# Mutational analysis of a minibinder against beta-lactamase HcpA

## Starting design

The starting design is a 92-residue helical minibinder that sits against a largely helical surface of beta-lactamase HcpA. None of the binders described here has been made or assayed, and all structures and binding effects are computed.

Target sequence: MYRTGKGIKQDDFKAVKFYQKACDLKSGSGCFNLGIMYRTGKGIKQDDFKAVKFYQKACDLKSGSGCVNLGFMYELARALNKMILKQ

Starting binder sequence: HNTREEKRETRRLKRRARRTLRRAKRAVKKLRRLFDKRNIPSGAVLKTFKYYEKKVENITDETSVEKARQVLDNVESFLKVLEEAIAKVEAA

This is the structural model for those sequences.
């Protein structure tokens, strides 16, 4: 929810910056946490497509959390599409 | 080694993560029932819940405050995704 636990909305912006740099340096956990920031819209505009992109990159860099979340988002998107299209 | 203060904070974060995980468990059950009505597989939802259940369980007094906070944030993100999916299905 927040990095320091002490009412720090501007810290989300800095967290995104740090996770972007870590991901650029090939940190799997950095890419994963950047994906979480995109998923939640904390410190950056919410964007589920970018979240999935960064989960994919995290998974490619051997982040277990990245791989699990990638699989979850993919299967959830497929399930929702089936429900909507079947209407 | 975590200080006494850090151990207290890690325990607090674990309790919050467990609380959020209980909410996620209820959301998982509801979403799976909605998928079952449409004959849509929902095993990935359960598998992801079990993954986070394990991550939360693995928080110890020696887990860094930052790592415990990341686990909490991840579980909260998971719950939010479940709630958004339920809302989409119910609105359809």
């Amino acid at each position: 929810m927040y990095r320091t636990g002490k009412g720090i909305k501007q810290d989300d912006f800095k967290a995104v910056k740090f996770y972007q740099k870590a991901c650029d340096l090939k940190s799997g956990s950095g890419c994963f946490n950047l994906g979480i920031m995109y998923r939640t819209g904390k410190g950056i505009k919410q964007d589920d497509f970018k979240a999935v992109k960064f989960y994919q990159k995290a998974c490619d860099l051997k982040s277990g959390s990245g791989c699990v979340n990638l699989g979850f988002m993919y299967e959830l998107a497929r399930a929702l599409n089936k429900m909507i299209l079947k209407q | 080694h975590n200080t006494r203060e850090e151990k207290r904070e890690t325990r607090r974060l674990k309790r919050r993560a467990r609380r959020t995980l209980r909410r996620a468990k209820r959301a998982v059950k509801k979403l799976r029932r909605l998928f079952d009505k449409r004959n849509i597989p929902s095993g990935a939802v359960l598998k992801t819940f079990k993954y986070y259940e394990k991550k939360v369980e693995n928080i110890t007094d020696e887990t860094s405050v930052e790592k415990a906070r990341q686990v909490l944030d991840n579980v909260e993100s998971f719950l939010k995704v479940l709630e958004e999916a339920i809302a989409k299905v119910e609105a359809a």

Binder F35 in helix 1, I40 in the following loop, and A85 and V89 in helix 3 cover a hydrophobic patch formed by target L76, A79, L80 and M83. Binder T48, F78 and V81 gather around target F72. From helix 2, Y51 and Y52 form hydrogen bonds with target S65 and N69, respectively. Helix 3 also runs past target F32 and I36, and its E84 forms a salt bridge with target R39.

Each trial mutates the binder and is compared with the template, the best design up to that point.

## Trial 1: F35→L/V81→F

The binder with F35→L/V81→F should bind far less avidly than the template. In the template, F35 covers target L76, A79 and M83, while V81 fits against target R39, F72 and M73. The mutant cannot be placed reliably, so its contacts are unknown. Leucine may underfill one site or phenylalanine may crowd the other.

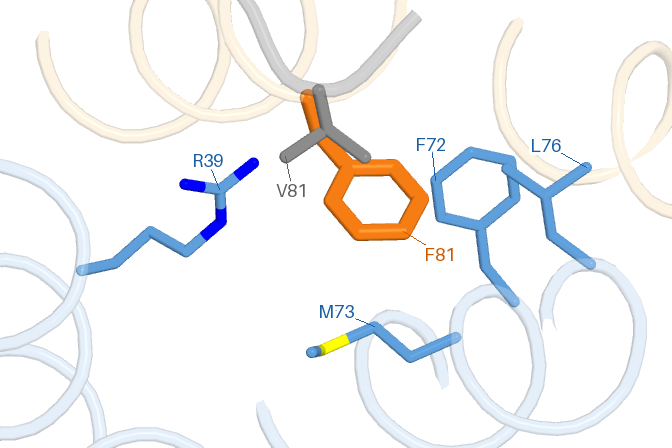
V81→F near target R39, F72, M73 and L76, with the old side chain in gray, the new one in orange and target residues in blue. Only one of the repeated predictions is pictured each time, with dashes for its possible hydrogen bonds; only those that persist from model to model count as bonds in the text.

## Trial 2: D73→L

Where D73→L is made, predicted affinity is essentially preserved. The helix 3 aspartate has no persistent target contact, whereas leucine reaches target I36. This hydrophobic pairing apparently adds little by itself, and the template is unchanged.

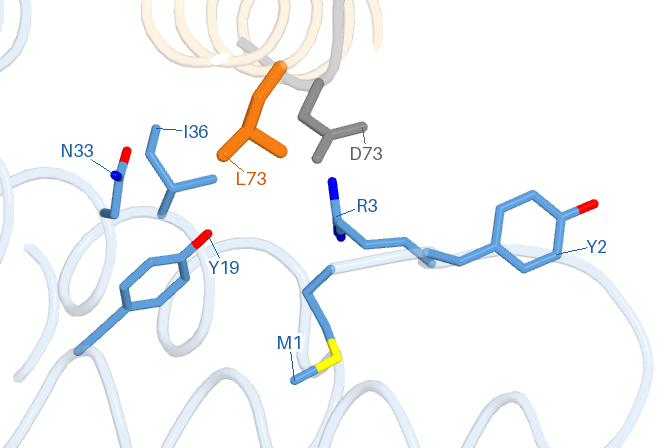
D73→L with target residues including Y19, N33 and I36.

## Trial 3: D73→L/K80→Q

The expectation is that D73→L/K80→Q strengthens binding. Position 73 holds no lasting contact this time, and Q80 in helix 3, like the lysine before it, only grazes target R39 and T40. Since D73→L alone is neutral, the gain probably depends on K80→Q, perhaps because it removes a positive charge near target R39. Both mutations enter the template.

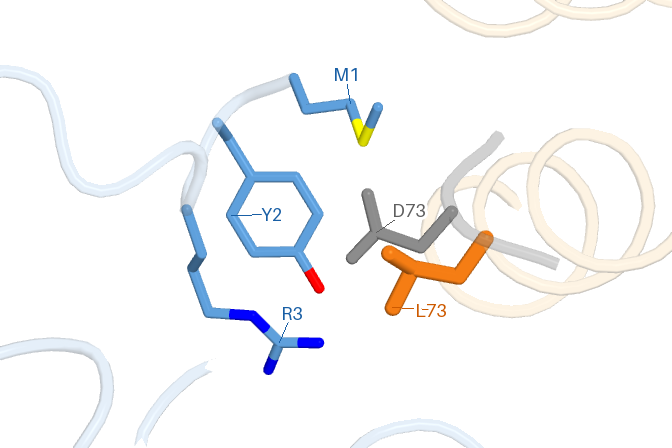
D73→L with target M1, Y2 and R3.

## Trial 4: V81→W/A85→G

The binder with V81→W/A85→G should bind much more weakly than the template. No dependable binding geometry emerges. Tryptophan is far larger than the valine that fits against target R39, F72 and M73. Glycine removes the methyl group facing target L76 and L80 and tends to destabilize helices. Either mutation could be responsible.

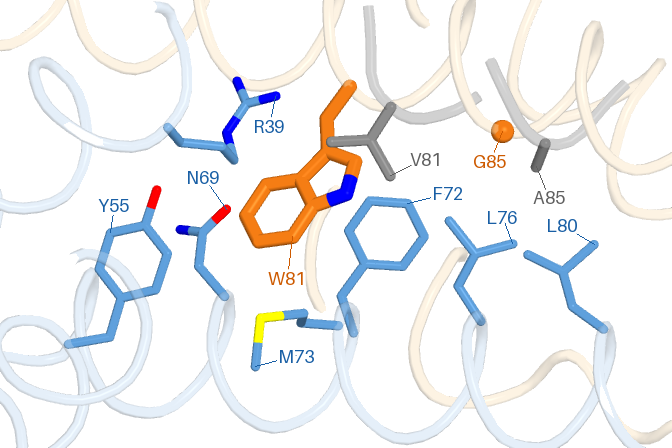
V81→W/A85→G with target residues including R39, F72, M73, L76 and L80.

## Trial 5: R38→Q

With R38→Q, computed affinity climbs. Glutamine keeps this helix 1 position against target M83, and a backbone hydrogen bond to target K86 appears. That bond may contribute, as may the removal of a positive charge near the lysine. Q38 is carried forward.

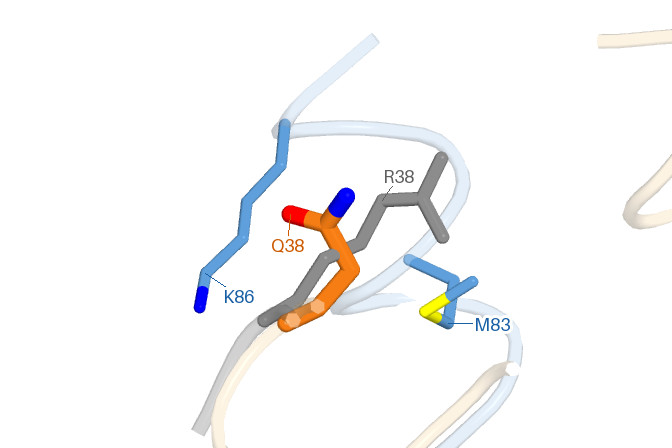
R38→Q with target M83 and K86.

## Trial 6: L31→F/E84→R

L31→F/E84→R is predicted to weaken binding severely. In the template, L31 in helix 1 lightly brushes target L76, and E84 pairs with target R39. The modelled placement of the mutant is too uncertain to assign contacts. Replacing a salt bridge with two neighboring arginines is a plausible cause, but the added bulk at position 31 may also matter.

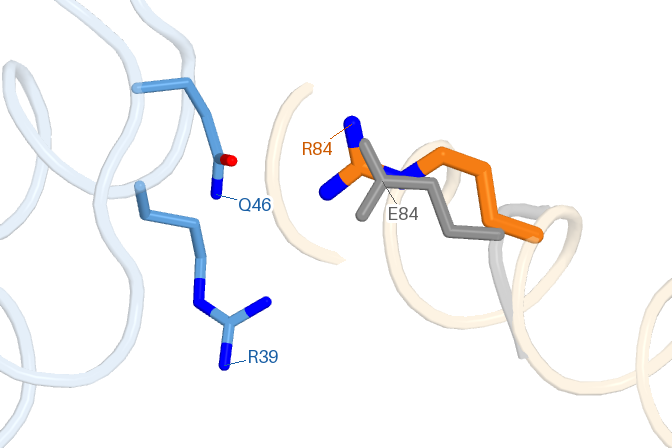
E84→R with target R39 and Q46.

## Trial 7: L82→G

The binder with L82→G should bind less avidly than the template. Leucine makes only marginal contact with target F72, and glycine loses it. The effect may owe more to the binder's own structure, since glycine removes hydrophobic bulk and could loosen helix 3 beside V81.

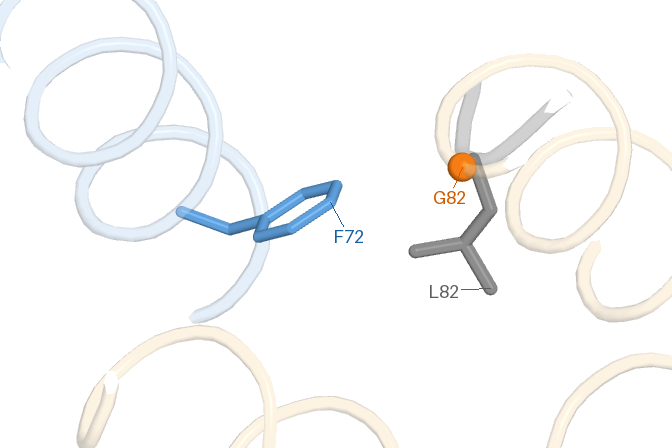
L82→G with target F72.

## Trial 8: F35→Y/Q70→N

Where F35→Y/Q70→N is made, predicted affinity falls sharply. Y35 keeps target L76, A79 and M83 but loses L80. In helix 3, N70 turns a slight contact with target N33 into a hydrogen bond. Binder A44 and V45 gain backbone hydrogen bonds to target E75, and T48 meets target V68. The tyrosine hydroxyl may suit the hydrophobic patch poorly, although neither mutation is examined alone.

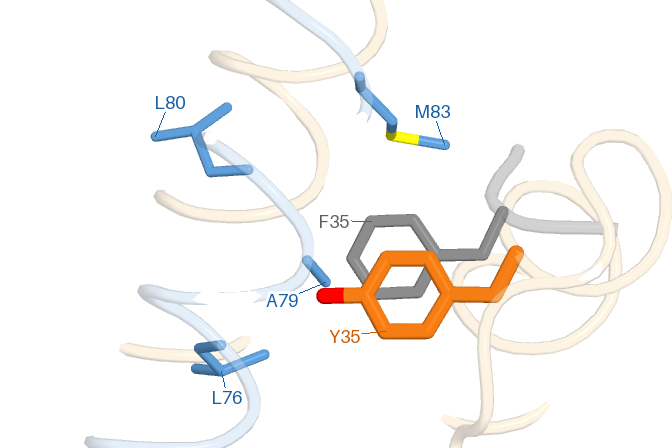
F35→Y with target L76, A79, L80 and M83.

## Trial 9: L31→Y/A92→V

The models indicate that L31→Y/A92→V weakens binding. Y31 presses against target L76 more fully than leucine does, and the C-terminal V92 settles against target Q87. However, binder F35 loses its contact with L76. The new ring may displace a more useful one, though a contribution from V92 cannot be excluded.

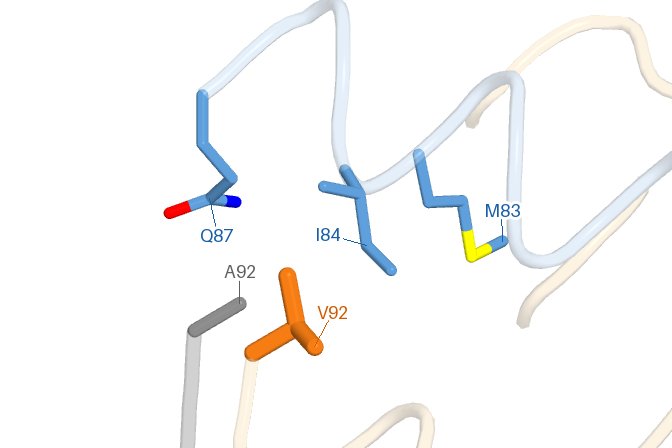
A92→V with target M83, I84 and Q87.

## Trial 10: A85→W

The binder with A85→W should bind far less tightly than the template. Tryptophan retains the contacts of alanine with target L76 and L80 and adds A77, but binder F35 loses L80. Binder residues 43 to 45 also gain backbone hydrogen bonds to target E75. These changes suggest that the indole is too large for the site and shifts the binder.

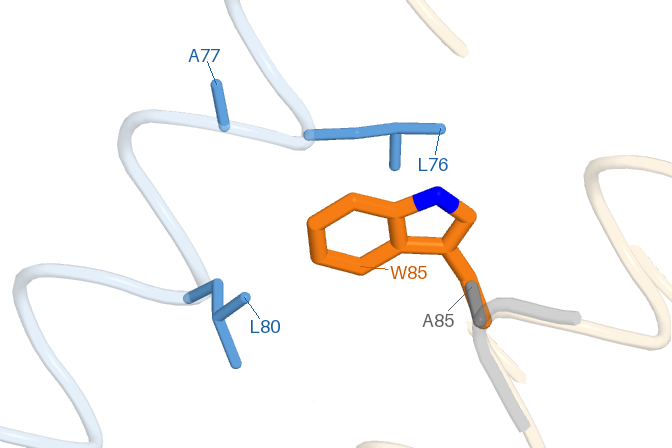
A85→W with target L76, A77 and L80.

## Trial 11: V75→A

With V75→A, modelled affinity rises. Neither residue makes a sustained contact with the target, so the interface does not explain the result. Alanine favors helices more than β-branched valine does and may stabilize helix 3. A75 joins the template.

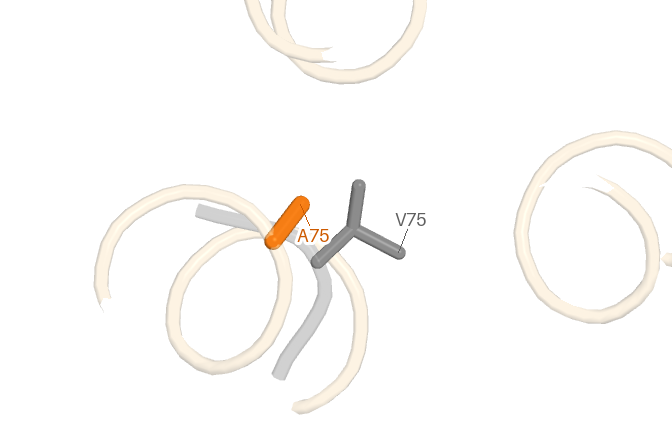
V75→A, with no target residue near enough to be drawn.

## Trial 12: K88→I

K88→I is expected to weaken binding. Lysine in helix 3 only skims target L80, while isoleucine rests against it. Further along the helix, binder N74 loses its hydrogen bond to target N69. The added hydrophobic contact may come at the cost of a small shift in the helix.

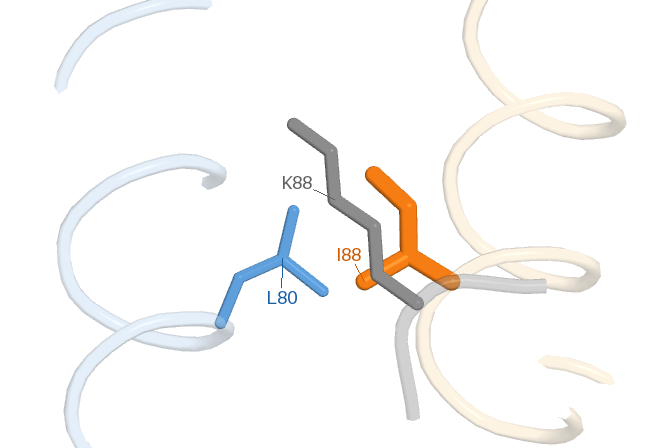
K88→I with target L80.

## Trial 13: Q80→L

The binder with Q80→L should bind much less avidly than the template. Glutamine lies loosely beside target R39, T40 and Q46, whereas leucine closes on T40. The salt bridge between binder E76 and target K42 disappears, and binder E84 no longer lies close to the like-charged target D48. Together with trial 3, this suggests that a neutral, polar side chain suits this polar edge.

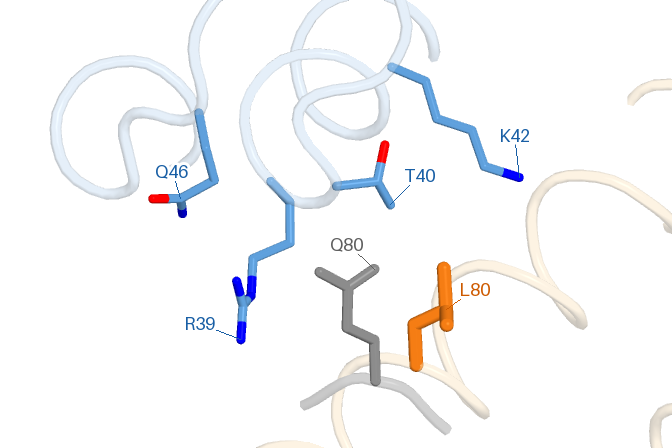
Q80→L with target R39, T40, K42 and Q46.

## Trial 14: Q70→E/N74→Q

Where Q70→E/N74→Q is made, predicted affinity increases. In the current template, Q70 touches target F32 and hydrogen-bonds to N33. E70 gives up F32 but forms hydrogen bonds with both Y19 and N33. Q74 keeps the contacts of asparagine with target F32 and I36 and switches its hydrogen bond from N69 to N33. In helix 2, Y52 now lies against target N69, and K55 hydrogen-bonds to target S65. The broader polar network probably explains the gain, which belongs to the pair, and both mutations are kept.

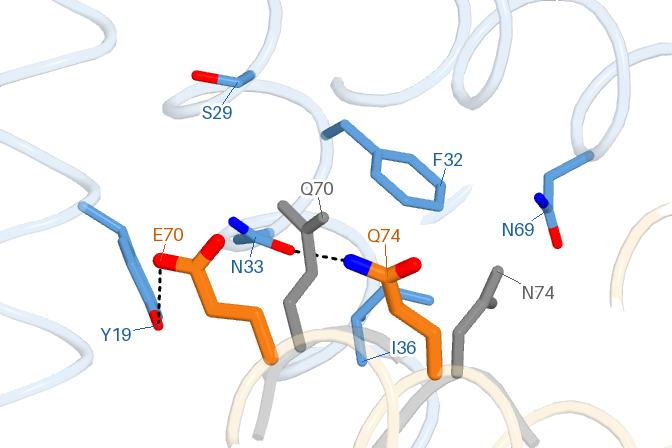
Q70→E/N74→Q with target residues including Y19, F32, N33, I36 and N69.

## Trial 15: S77→D

The prediction is that S77→D greatly weakens binding. Aspartate stays against target I36 and adds a salt bridge to target R39, while binder Q74 gains a hydrogen bond to target S65. However, binder E70 loses its hydrogen bonds to target Y19 and N33, and Y52 no longer rests on target N69. The larger, charged residue appears to pull helix 3 away from its previous fit.

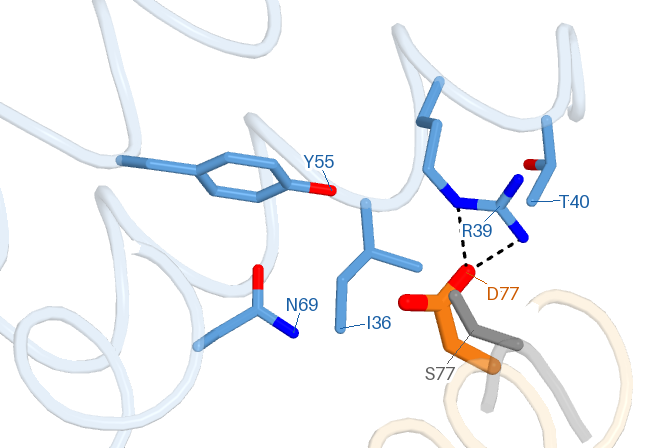
S77→D with target I36, R39, T40, Y55 and N69.

## Trial 16: T48→V/Y51→H

The binder with T48→V/Y51→H should bind more weakly than the template. In helix 2, V48 keeps target F72 and adds V68. H51 remains against target S65 and V68 and still hydrogen-bonds to S65, but loses the bond to its backbone. Binder F35 also loses target L80. The shorter reach of histidine may be responsible, although the two mutations are not separated.

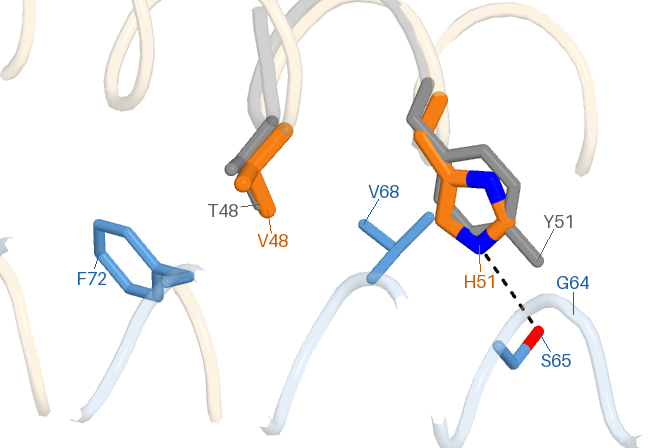
T48→V/Y51→H with target G64, S65, V68 and F72.

## Trial 17: L31→F/L73→I

With L31→F/L73→I, computed affinity drops steeply. F31 moves onto target L76 and binder F35 loses it, as with Y31 in trial 9. L73 lies against target I36 and K42 in this template, but I73 meets target R3 instead. Binder V45, T48 and R69 gain contacts with target F72, V68 and Y2, respectively. The interface appears rearranged, and either mutation could be the cause.

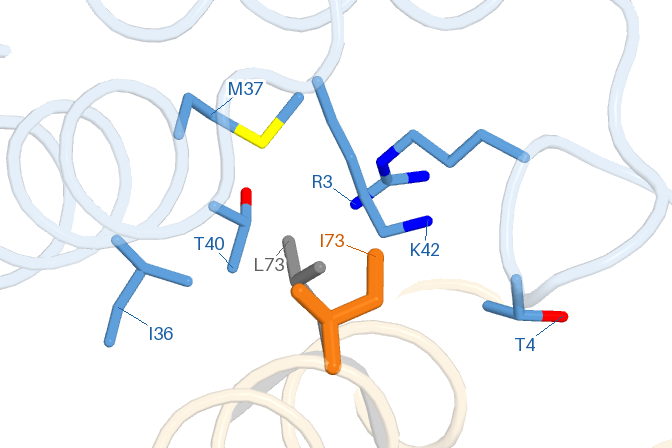
L31→F/L73→I with target residues including R3, I36 and K42.

## Final design

The best design is the one from trial 14, carrying R38→Q/Q70→E/D73→L/N74→Q/V75→A/K80→Q. It is predicted to bind far more strongly than the starting design, and its interface is modelled with confidence.

Final binder sequence: HNTREEKRETRRLKRRARRTLRRAKRAVKKLRRLFDKQNIPSGAVLKTFKYYEKKVENITDETSVEKAREVLLQAESFLQVLEEAIAKVEAA

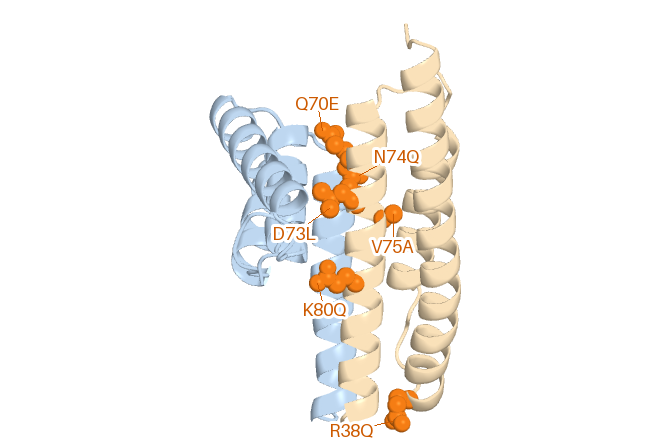
The final complex, with the target in pale blue, the binder in pale orange and side chains that differ from the start as orange spheres.

## What the target favors

The predictions favor keeping the original hydrophobic center. Binder F35, I40, A85 and V89 cover the target patch from L76 to M83, and F78 and V81 meet target F72. Position 85 needs to stay small. The paired trials also point toward phenylalanine at 35, valine at 81 and leucine rather than an aromatic residue at 31.

Around this center, the models favor polar side chains that reach specific partners. Binder Y51, Y52 and K55 engage target S65 and N69, while E70 and Q74 engage the Y19 and N33 site. Binder E76 and E84 pair with target K42 and R39. Neutral glutamine is preferred to the original basic residues at 38 and 80, and alanine to valine at 75.

The changes to avoid, on these predictions, are extra bulk in the center, glycine at 82, aspartate at 77, leucine at 80 and isoleucine at 88. Against this target, a new contact often accompanies weaker predicted binding when established contacts are lost elsewhere.